# Mutating a minibinder against a bacterial HotDog ACOT-type protein

The target is a bacterial HotDog ACOT-type domain-containing protein: MEPELTQAPAHSVRRSQVEMTEHVLPEYTNSLGNIFGGQIMCWIDICAAIAAQRHCRSVVVTRSIDAVEFIKPIKTGHIVVLRGQVNATFHTSMECGVSVWSESPLTGELHKAVKAYATFVALDEHGRPKKVPPLVLGSDEDRRRADAAGARRAARLAVRAASHDTGASRLPPP

The starting design is an 82-residue minibinder: MRQDYRDPEVRAYAAFMLGGDPEDFNEKHEKAGDVYFRALAQVLEAAGGRPMAASQFFREVGERFLHPSSPEDNEDIAEAFR

Co-folded model of the target and the binder:
């Protein structure tokens, strides 16, 4: 019986790609009309989870939001566009990258506001971690992103090994 | 719980979570940041080490932050963006 080999081949980065489009509602903003980061983090998690699910076609759980680069606030009246994909796979986990863009509804111009990386674990029907399909790195850019994801993971693991009481991580662990 | 806002990563995170600008982050923003980090600590304590989806975590922190029980906390949030 070979159903896993024939049913779970290596998958391209493109297969995992996600675009989400959201409106900035007044309830998501501070008194200056800028969106709260917590709402953006919610959307990042959802976008990244979908990318991970598209890759592995299983239940996924957020292990961590590993790094966030805060570039610009997102202005009231703008459209929020999130673009996500799987950057790298490890044994039972994946790193997903999400870019968050602020789109002018008047001109259509996009400005990057946030870049984030999150780690997801694939689960089997019993809730145990399961092996993820291999990722096809179809371009030099895919390879660079996978290499960078590996480097981020190695750095993250080294920091955790050196620190048992970390309130100093770039993001609080969920 | 108080964070060290001299750390630029702490400032960037706090500014982002508040919808503010890390280049324009001073004592009034630090007060609002303190309210945020207390809300965060409350959610972590209520979870008691149980796993939680990141989207649920940030939603719960946001609810506590935006609806603080203290009038002083409410004023600190409002003052940060006056």
């Amino acid at each position: 019986m070979e159903p896993e080999l024939t049913q779970a081949p290596a998958h391209s980065v493109r297969r995992s790609q996600v675009e989400m489009t959201e409106h900035v509602l007044p309830e998501y903003t501070n008194s200056l009309g800028n969106i709260f980061g917590g709402q953006i983090m919610c959307w990042i998690d959802i976008c990244a989870a979908i990318a991970a699910q598209r890759h592995c076609r299983s239940v996924v759980v957020t292990r961590s939001i590993d790094a966030v680069e805060f570039i610009k606030p997102i202005k009231t009246g703008h459209i929020v566009v999130l673009r996500g994909q799987v950057n790298a796979t490890f044994h039972t986990s994946m790193e997903c990258g999400v870019s968050v863009w602020s789109e002018s509804p008047l001109t259509g111009e996009l400005h990057k506001a946030v870049k984030a990386y999150a780690t997801f674990v694939a689960l089997d029907e019993h809730g145990r971690p399961k092996k993820v399909p291999p990722l096809v790195l179809g371009s030099d850019e895919d390879r660079r992103r996978a290499d960078a994801a590996g480097a981020r993971r190695a750095a993250r693991l080294a920091v955790r090994a050196a620190s048992h009481d970390t309130g100093a991580s770039r993001l609080p662990p969920p | 719980m108080r964070q060290d806002y001299r750390d630029p990563e702490v400032r960037a995170y706090a500014a982002f979570m508040l919808g503010g600008d890390p280049e324009d982050f001073n004592e009034k923003h630090e007060k609002a940041g303190d309210v945020y980090f207390r809300a965060l600590a409350q959610v972590l304590e209520a979870a008691g080490g149980r796993p939680m989806a990141a989207s649920q975590f940030f939603r719960e922190v946001g609810e506590r932050f935006l609806h603080p029980s203290s009038p002083e906390d409410n004023e600190d949030i409002a003052e940060a963006f006056r």

The site centres on a target helix carrying G37, G38, I40, M41, C42 and D45. Around it lie the loop from N30 to F36, a loop carrying F70, the strand residue V114 and a proline-rich tail. The binder meets this surface mainly with helix 1, the loop after it and helix 3.

All structures and changes in binding here are computed predictions, not measurements. Each design is made from the current lead, which at first is the starting design.

## F to Y at position 57

Binder F57, in helix 3, has no steady contact with the target. As a variant of the current lead, the tyrosine design is predicted to bind about equally well. Y57 finds no steady partner either, so the added hydroxyl probably has little to act on. The mutation is not kept.

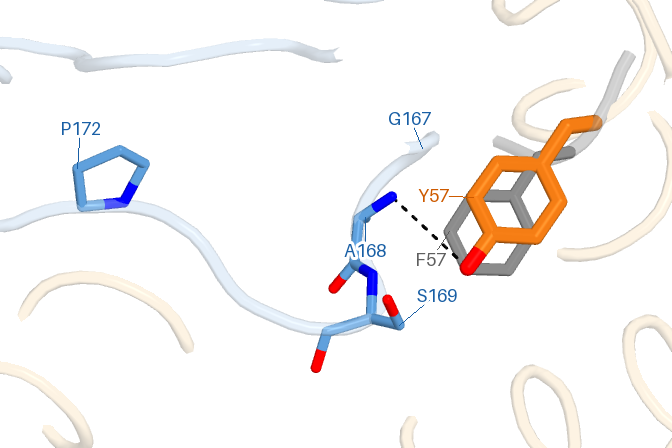
F to Y at position 57, with the old side chain gray, the new one orange and target G167, A168, S169 and P172 blue. In every panel, a dashed line is a polar contact in that particular model; only those that persist from model to model count as bonds in the text.

## L to H at position 18

Binder L18, in helix 1, hydrogen-bonds through its backbone to target N30. Once histidine is introduced, predicted binding becomes far weaker, and the lead stays.

The variant cannot be placed reliably on the target. Histidine could make the same backbone bond, so its polar ring may be disturbing the local fit.

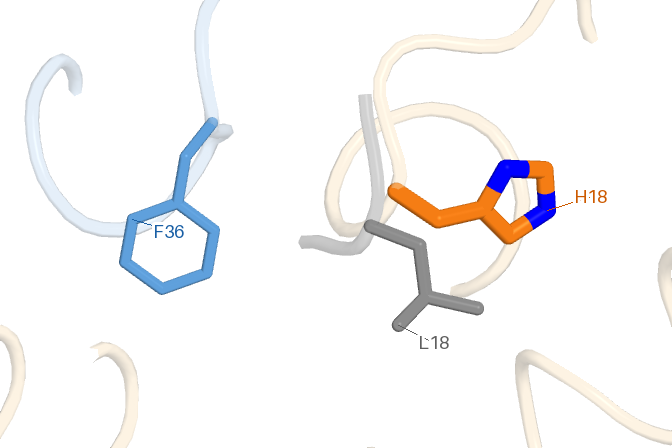
L to H at position 18, beside target F36.

## S to H at position 55

Binder S55, in helix 3, rests against target C42, D45 and I46, with backbone and side-chain hydrogen bonds to D45. Introducing histidine leaves predicted affinity about where it was. H55 reproduces those contacts, which suggests there is room for a larger polar group but little to gain from it. The lead keeps serine.

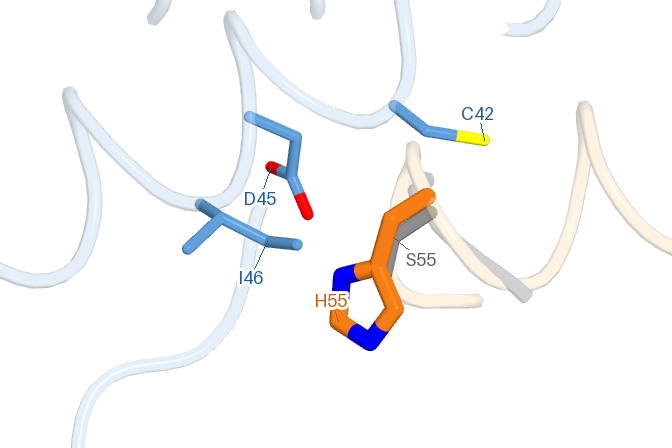
S to H at position 55, with target C42, D45 and I46.

## M to D at position 17

Binder M17, in helix 1, lies against target G37 and M41 and shares a backbone-to-backbone hydrogen bond with G37. With aspartate, modelled target engagement is sharply reduced, and the mutation is dropped.

No dependable pose emerges. A likely reason is that a short, charged side chain cannot replace methionine's hydrophobic packing and is costly to remove from water.

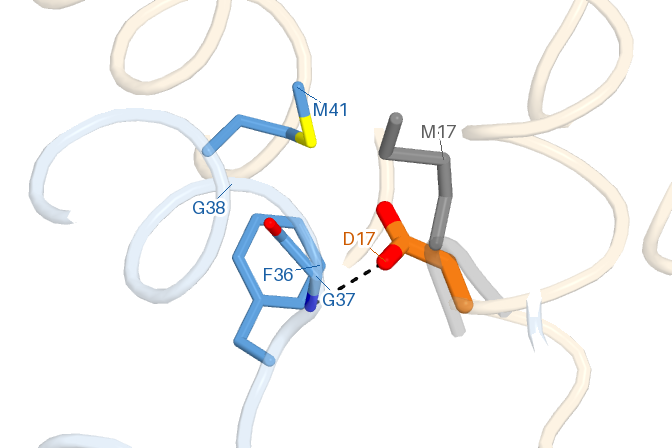
M to D at position 17, with target F36, G37, G38 and M41.

## E to Q at position 9 and F to Q at position 16

Both positions are in binder helix 1. E9 has no steady target contact, while F16 nestles among target G37, I40, M41, F70 and V114 and hydrogen-bonds to the G37 backbone through its own. Computed binding for the pair is far weaker, so neither is kept.

The pose is too uncertain to give new contacts. Losing an aromatic ring from a hydrophobic pocket is a plausible cause, but this design does not separate the mutations.

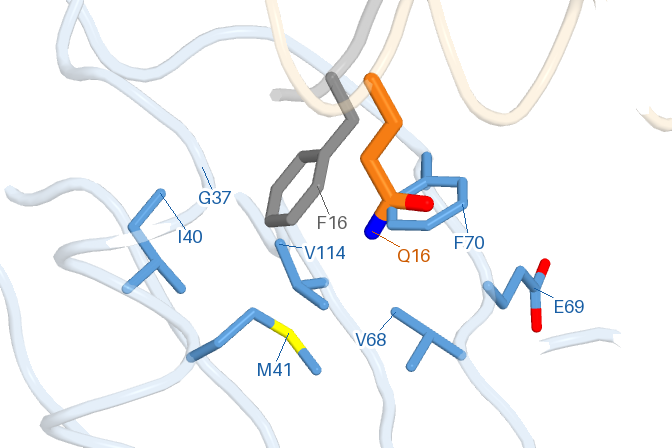
F to Q at position 16, laid onto the earlier design's pose among target G37, I40, M41, F70 and V114.

## R to L at position 59

Binder R59, in helix 3, only grazes target C42. The leucine variant's predicted binding roughly parallels the current lead's. L59 does settle against C42, a reasonable nonpolar pairing, but the contact apparently adds little. Arginine stays.

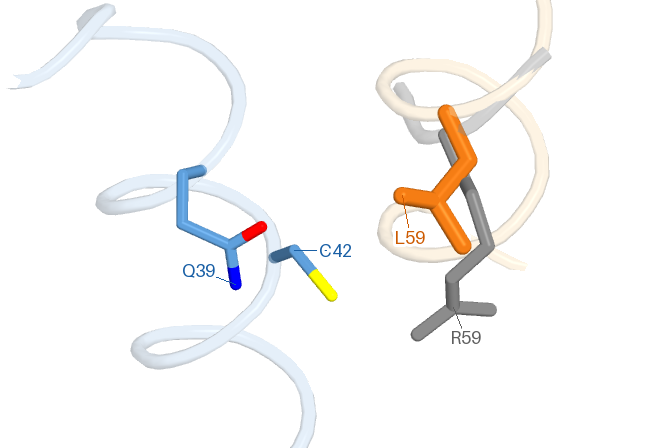
R to L at position 59, with target Q39 and C42.

## L to E at position 18

This design also replaces binder L18, whose backbone bonds to target N30. The glutamate variant is predicted to be a much weaker binder than the current lead and is set aside.

It has no trustworthy pose. With both histidine and glutamate faring badly, I would infer that a nonpolar side chain helps hold this stretch of backbone in place.

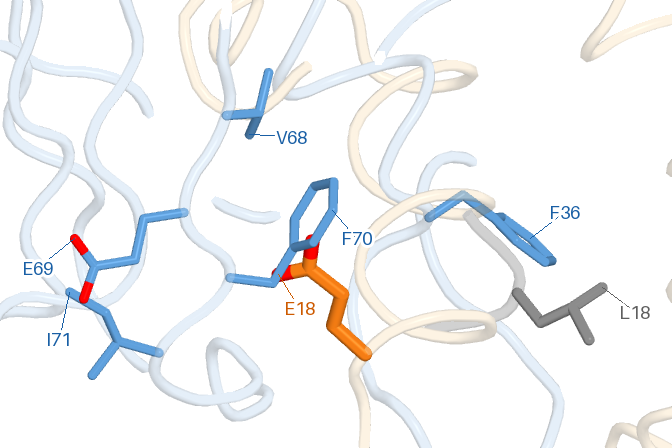
L to E at position 18, laid onto the earlier design's pose near target F36, V68, E69, F70 and I71.

## F to D at position 16

Binder F16 fills the pocket formed by target G37, I40, M41, F70 and V114. Once aspartate is introduced, the binder is expected to bind far more weakly, so the lead is unchanged.

No reliable complex is predicted. This time position 16 changes alone, so the loss can be assigned to it. Aspartate would probably leave the pocket underfilled while bringing a charge among hydrophobic side chains.

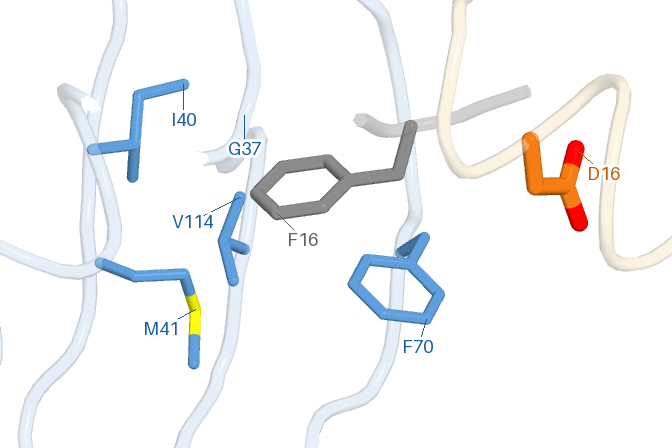
F to D at position 16, laid onto the earlier design's pose with target G37, I40, M41, F70 and V114.

## L to R at position 44

Binder L44, in helix 2, makes no lasting contact with the target. Introducing arginine raises predicted affinity, and this design becomes the current lead.

R44 has no steady partner in this model either, so the contacts do not explain the gain. One possibility is that a charged residue suits this part of the binder's surface better.

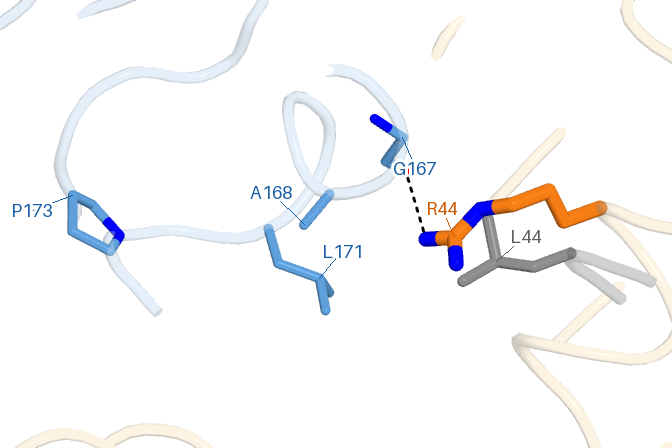
L to R at position 44, with target G167, A168, L171 and P173.

## N to R at position 74

Binder N74, in helix 4, sits away from the target. With arginine, modelled engagement is comparable to that of the current lead. R74 also has no steady contact, and although binder A12 now meets target F70, that brings no evident benefit. The mutation is not carried forward.

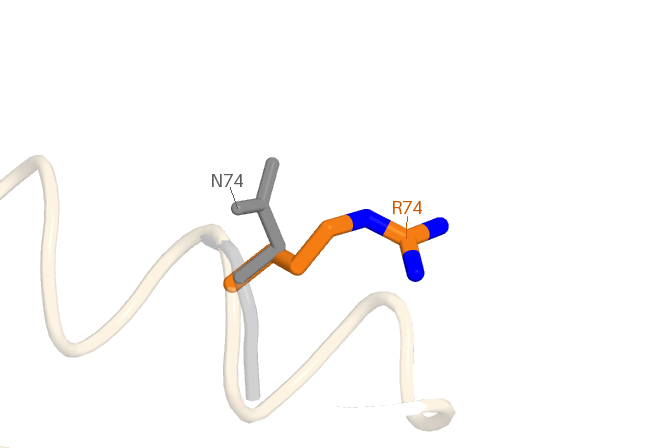
N to R at position 74, with no target residue close enough to draw.

## M to G at position 17 and F to Y at position 57

Binder M17 touches target G37 and M41 and bonds to the G37 backbone, while binder F57 has no steady partner. Computed binding for this pair is weaker, and the lead stays.

G17 preserves the backbone bond but loses the packing, and Y57 just brushes target P174. The tyrosine alone made little difference in the starting design, which points toward the missing methionine side chain, although glycine is not tested alone. That reading also fits the aspartate result at position 17.

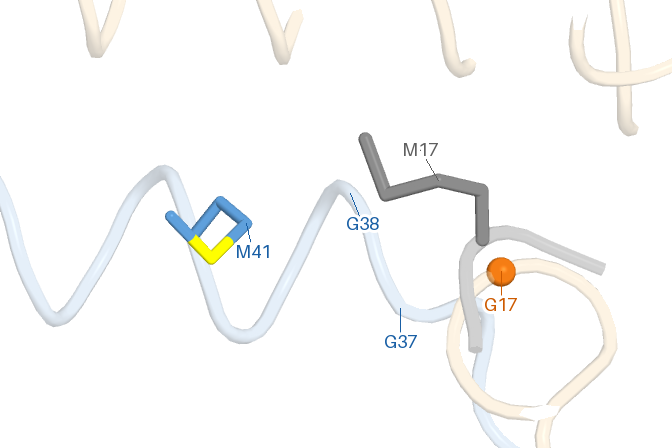
M to G at position 17, with target G37, G38 and M41.

## F to R at position 37

Binder F37, in helix 2, leans on L171 in the target's tail. In predicted binding, the arginine variant falls far short of the current lead and is discarded.

Its placement on the target is uncertain. Arginine is a poor substitute for a ring against leucine, and it may also upset the binder's own packing.

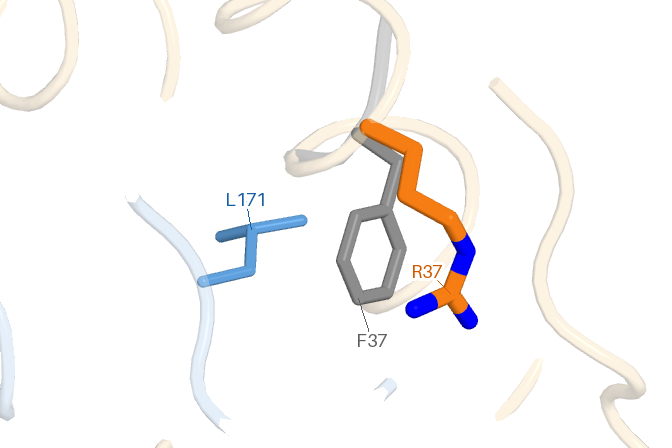
F to R at position 37, laid onto the earlier design's pose beside target L171.

## G to V at position 20

Binder G20, in the loop after helix 1, makes only glancing contact with target N30. The valine variant is predicted to be a stronger binder and becomes the current lead, carrying V20 and R44.

V20 merely skims target F70 and P73, too little to explain the gain with confidence. Valine allows fewer backbone shapes than glycine, so it may steady the loop.

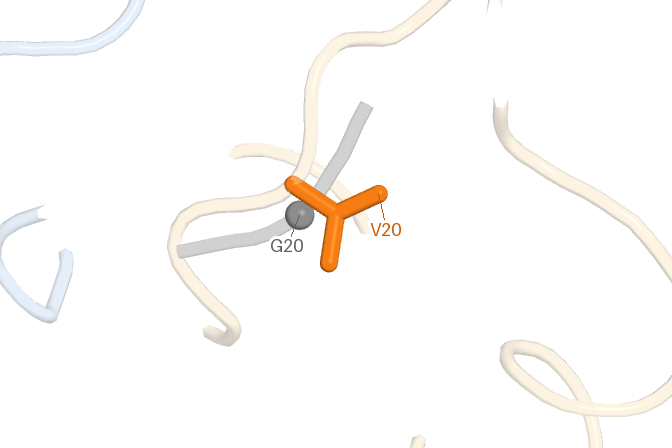
G to V at position 20, with no target residue near enough to be shown.

## L to V at position 40 and S to A at position 55

In the current lead, binder L40 in helix 2 touches target P172, and binder S55 touches target C42. Introducing both mutations keeps predicted affinity about the same, and neither is retained.

V40 and A55 hold on to those partners, and the A55 backbone bonds to target D45. Elsewhere, binder E9 gains contact with target L171, and binder A54 with target P174. The smaller side chains seem adequate, but the added contacts bring no clear advantage.

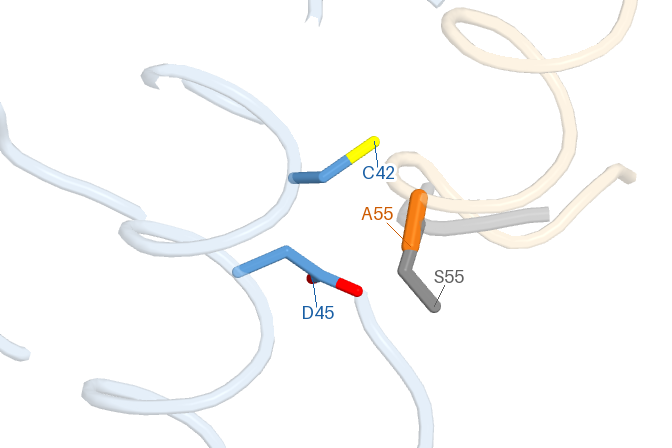
S to A at position 55, with target C42 and D45.

## Y to R at position 13 and L to M at position 40

Binder Y13, in helix 1, lies against target L171 in the current lead, and binder L40 against target P172. With both mutations, modelled engagement improves, and this design takes the lead.

Neither R13 nor M40 has a steady target contact. Binder F58 gains target C42, while binder M17, S55 and L66 lose their packing against target M41, C42 and F36, respectively. These shifts do not account for the improvement, and neither mutation can be credited alone.

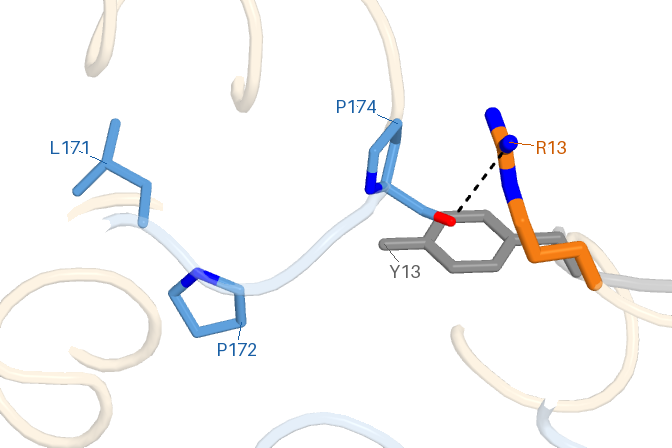
Y to R at position 13, with target L171, P172 and P174.

## The best design overall

The top-ranked design has this sequence: MRQDYRDPEVRARAAFMLGVDPEDFNEKHEKAGDVYFRAMAQVREAAGGRPMAASQFFREVGERFLHPSSPEDNEDIAEAFR

It differs from the start by R13, V20, M40 and R44. It is predicted to bind far better than the starting design, and its interface is modelled with confidence.

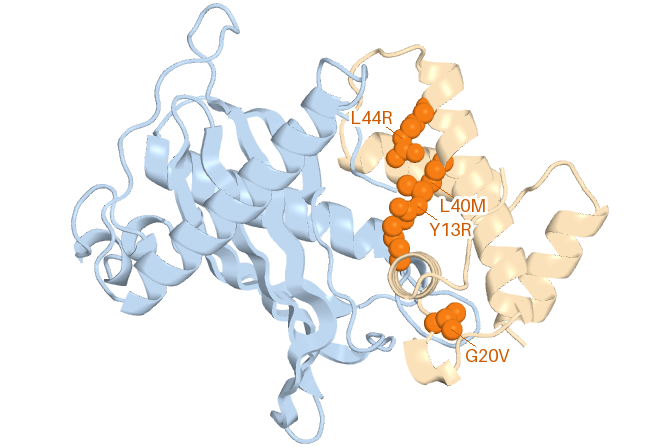
The whole final complex, with the target pale blue, the binder pale orange and the side chains that differ from the start as orange spheres.

## What this target wants from a binder

The predictions favor an interface built on binder positions 16 to 19. F16 supplies a large hydrophobic ring to the pocket of target G37, I40, M41, V68, F70 and V114. The backbones of binder F16 and M17 bond to target G37, those of L18 and G19 to target N30, and that of G19 also to target N34. Even where the bonds come from the backbone, the nonpolar methionine at 17 and leucine at 18 are preferred over the replacements tried.

Aromatic residues surround this core in the final model, though none of the following is varied: binder F58 meets target G38, M41, C42 and P172, binder F65 meets target F36, and binder F81 meets target N30 and L32. Binder positions 55, 57, 59 and 74 tolerate the substitutions tried.

Away from the core, the predictions favor valine at 20, arginine at 44, and R13 together with M40. Of these, only R44 has a steady contact in the final complex, with target P174, so their benefit may be indirect. The main thing the predictions advise against is putting charged or polar side chains in place of the hydrophobic ones at binder positions 16, 17, 18 and 37.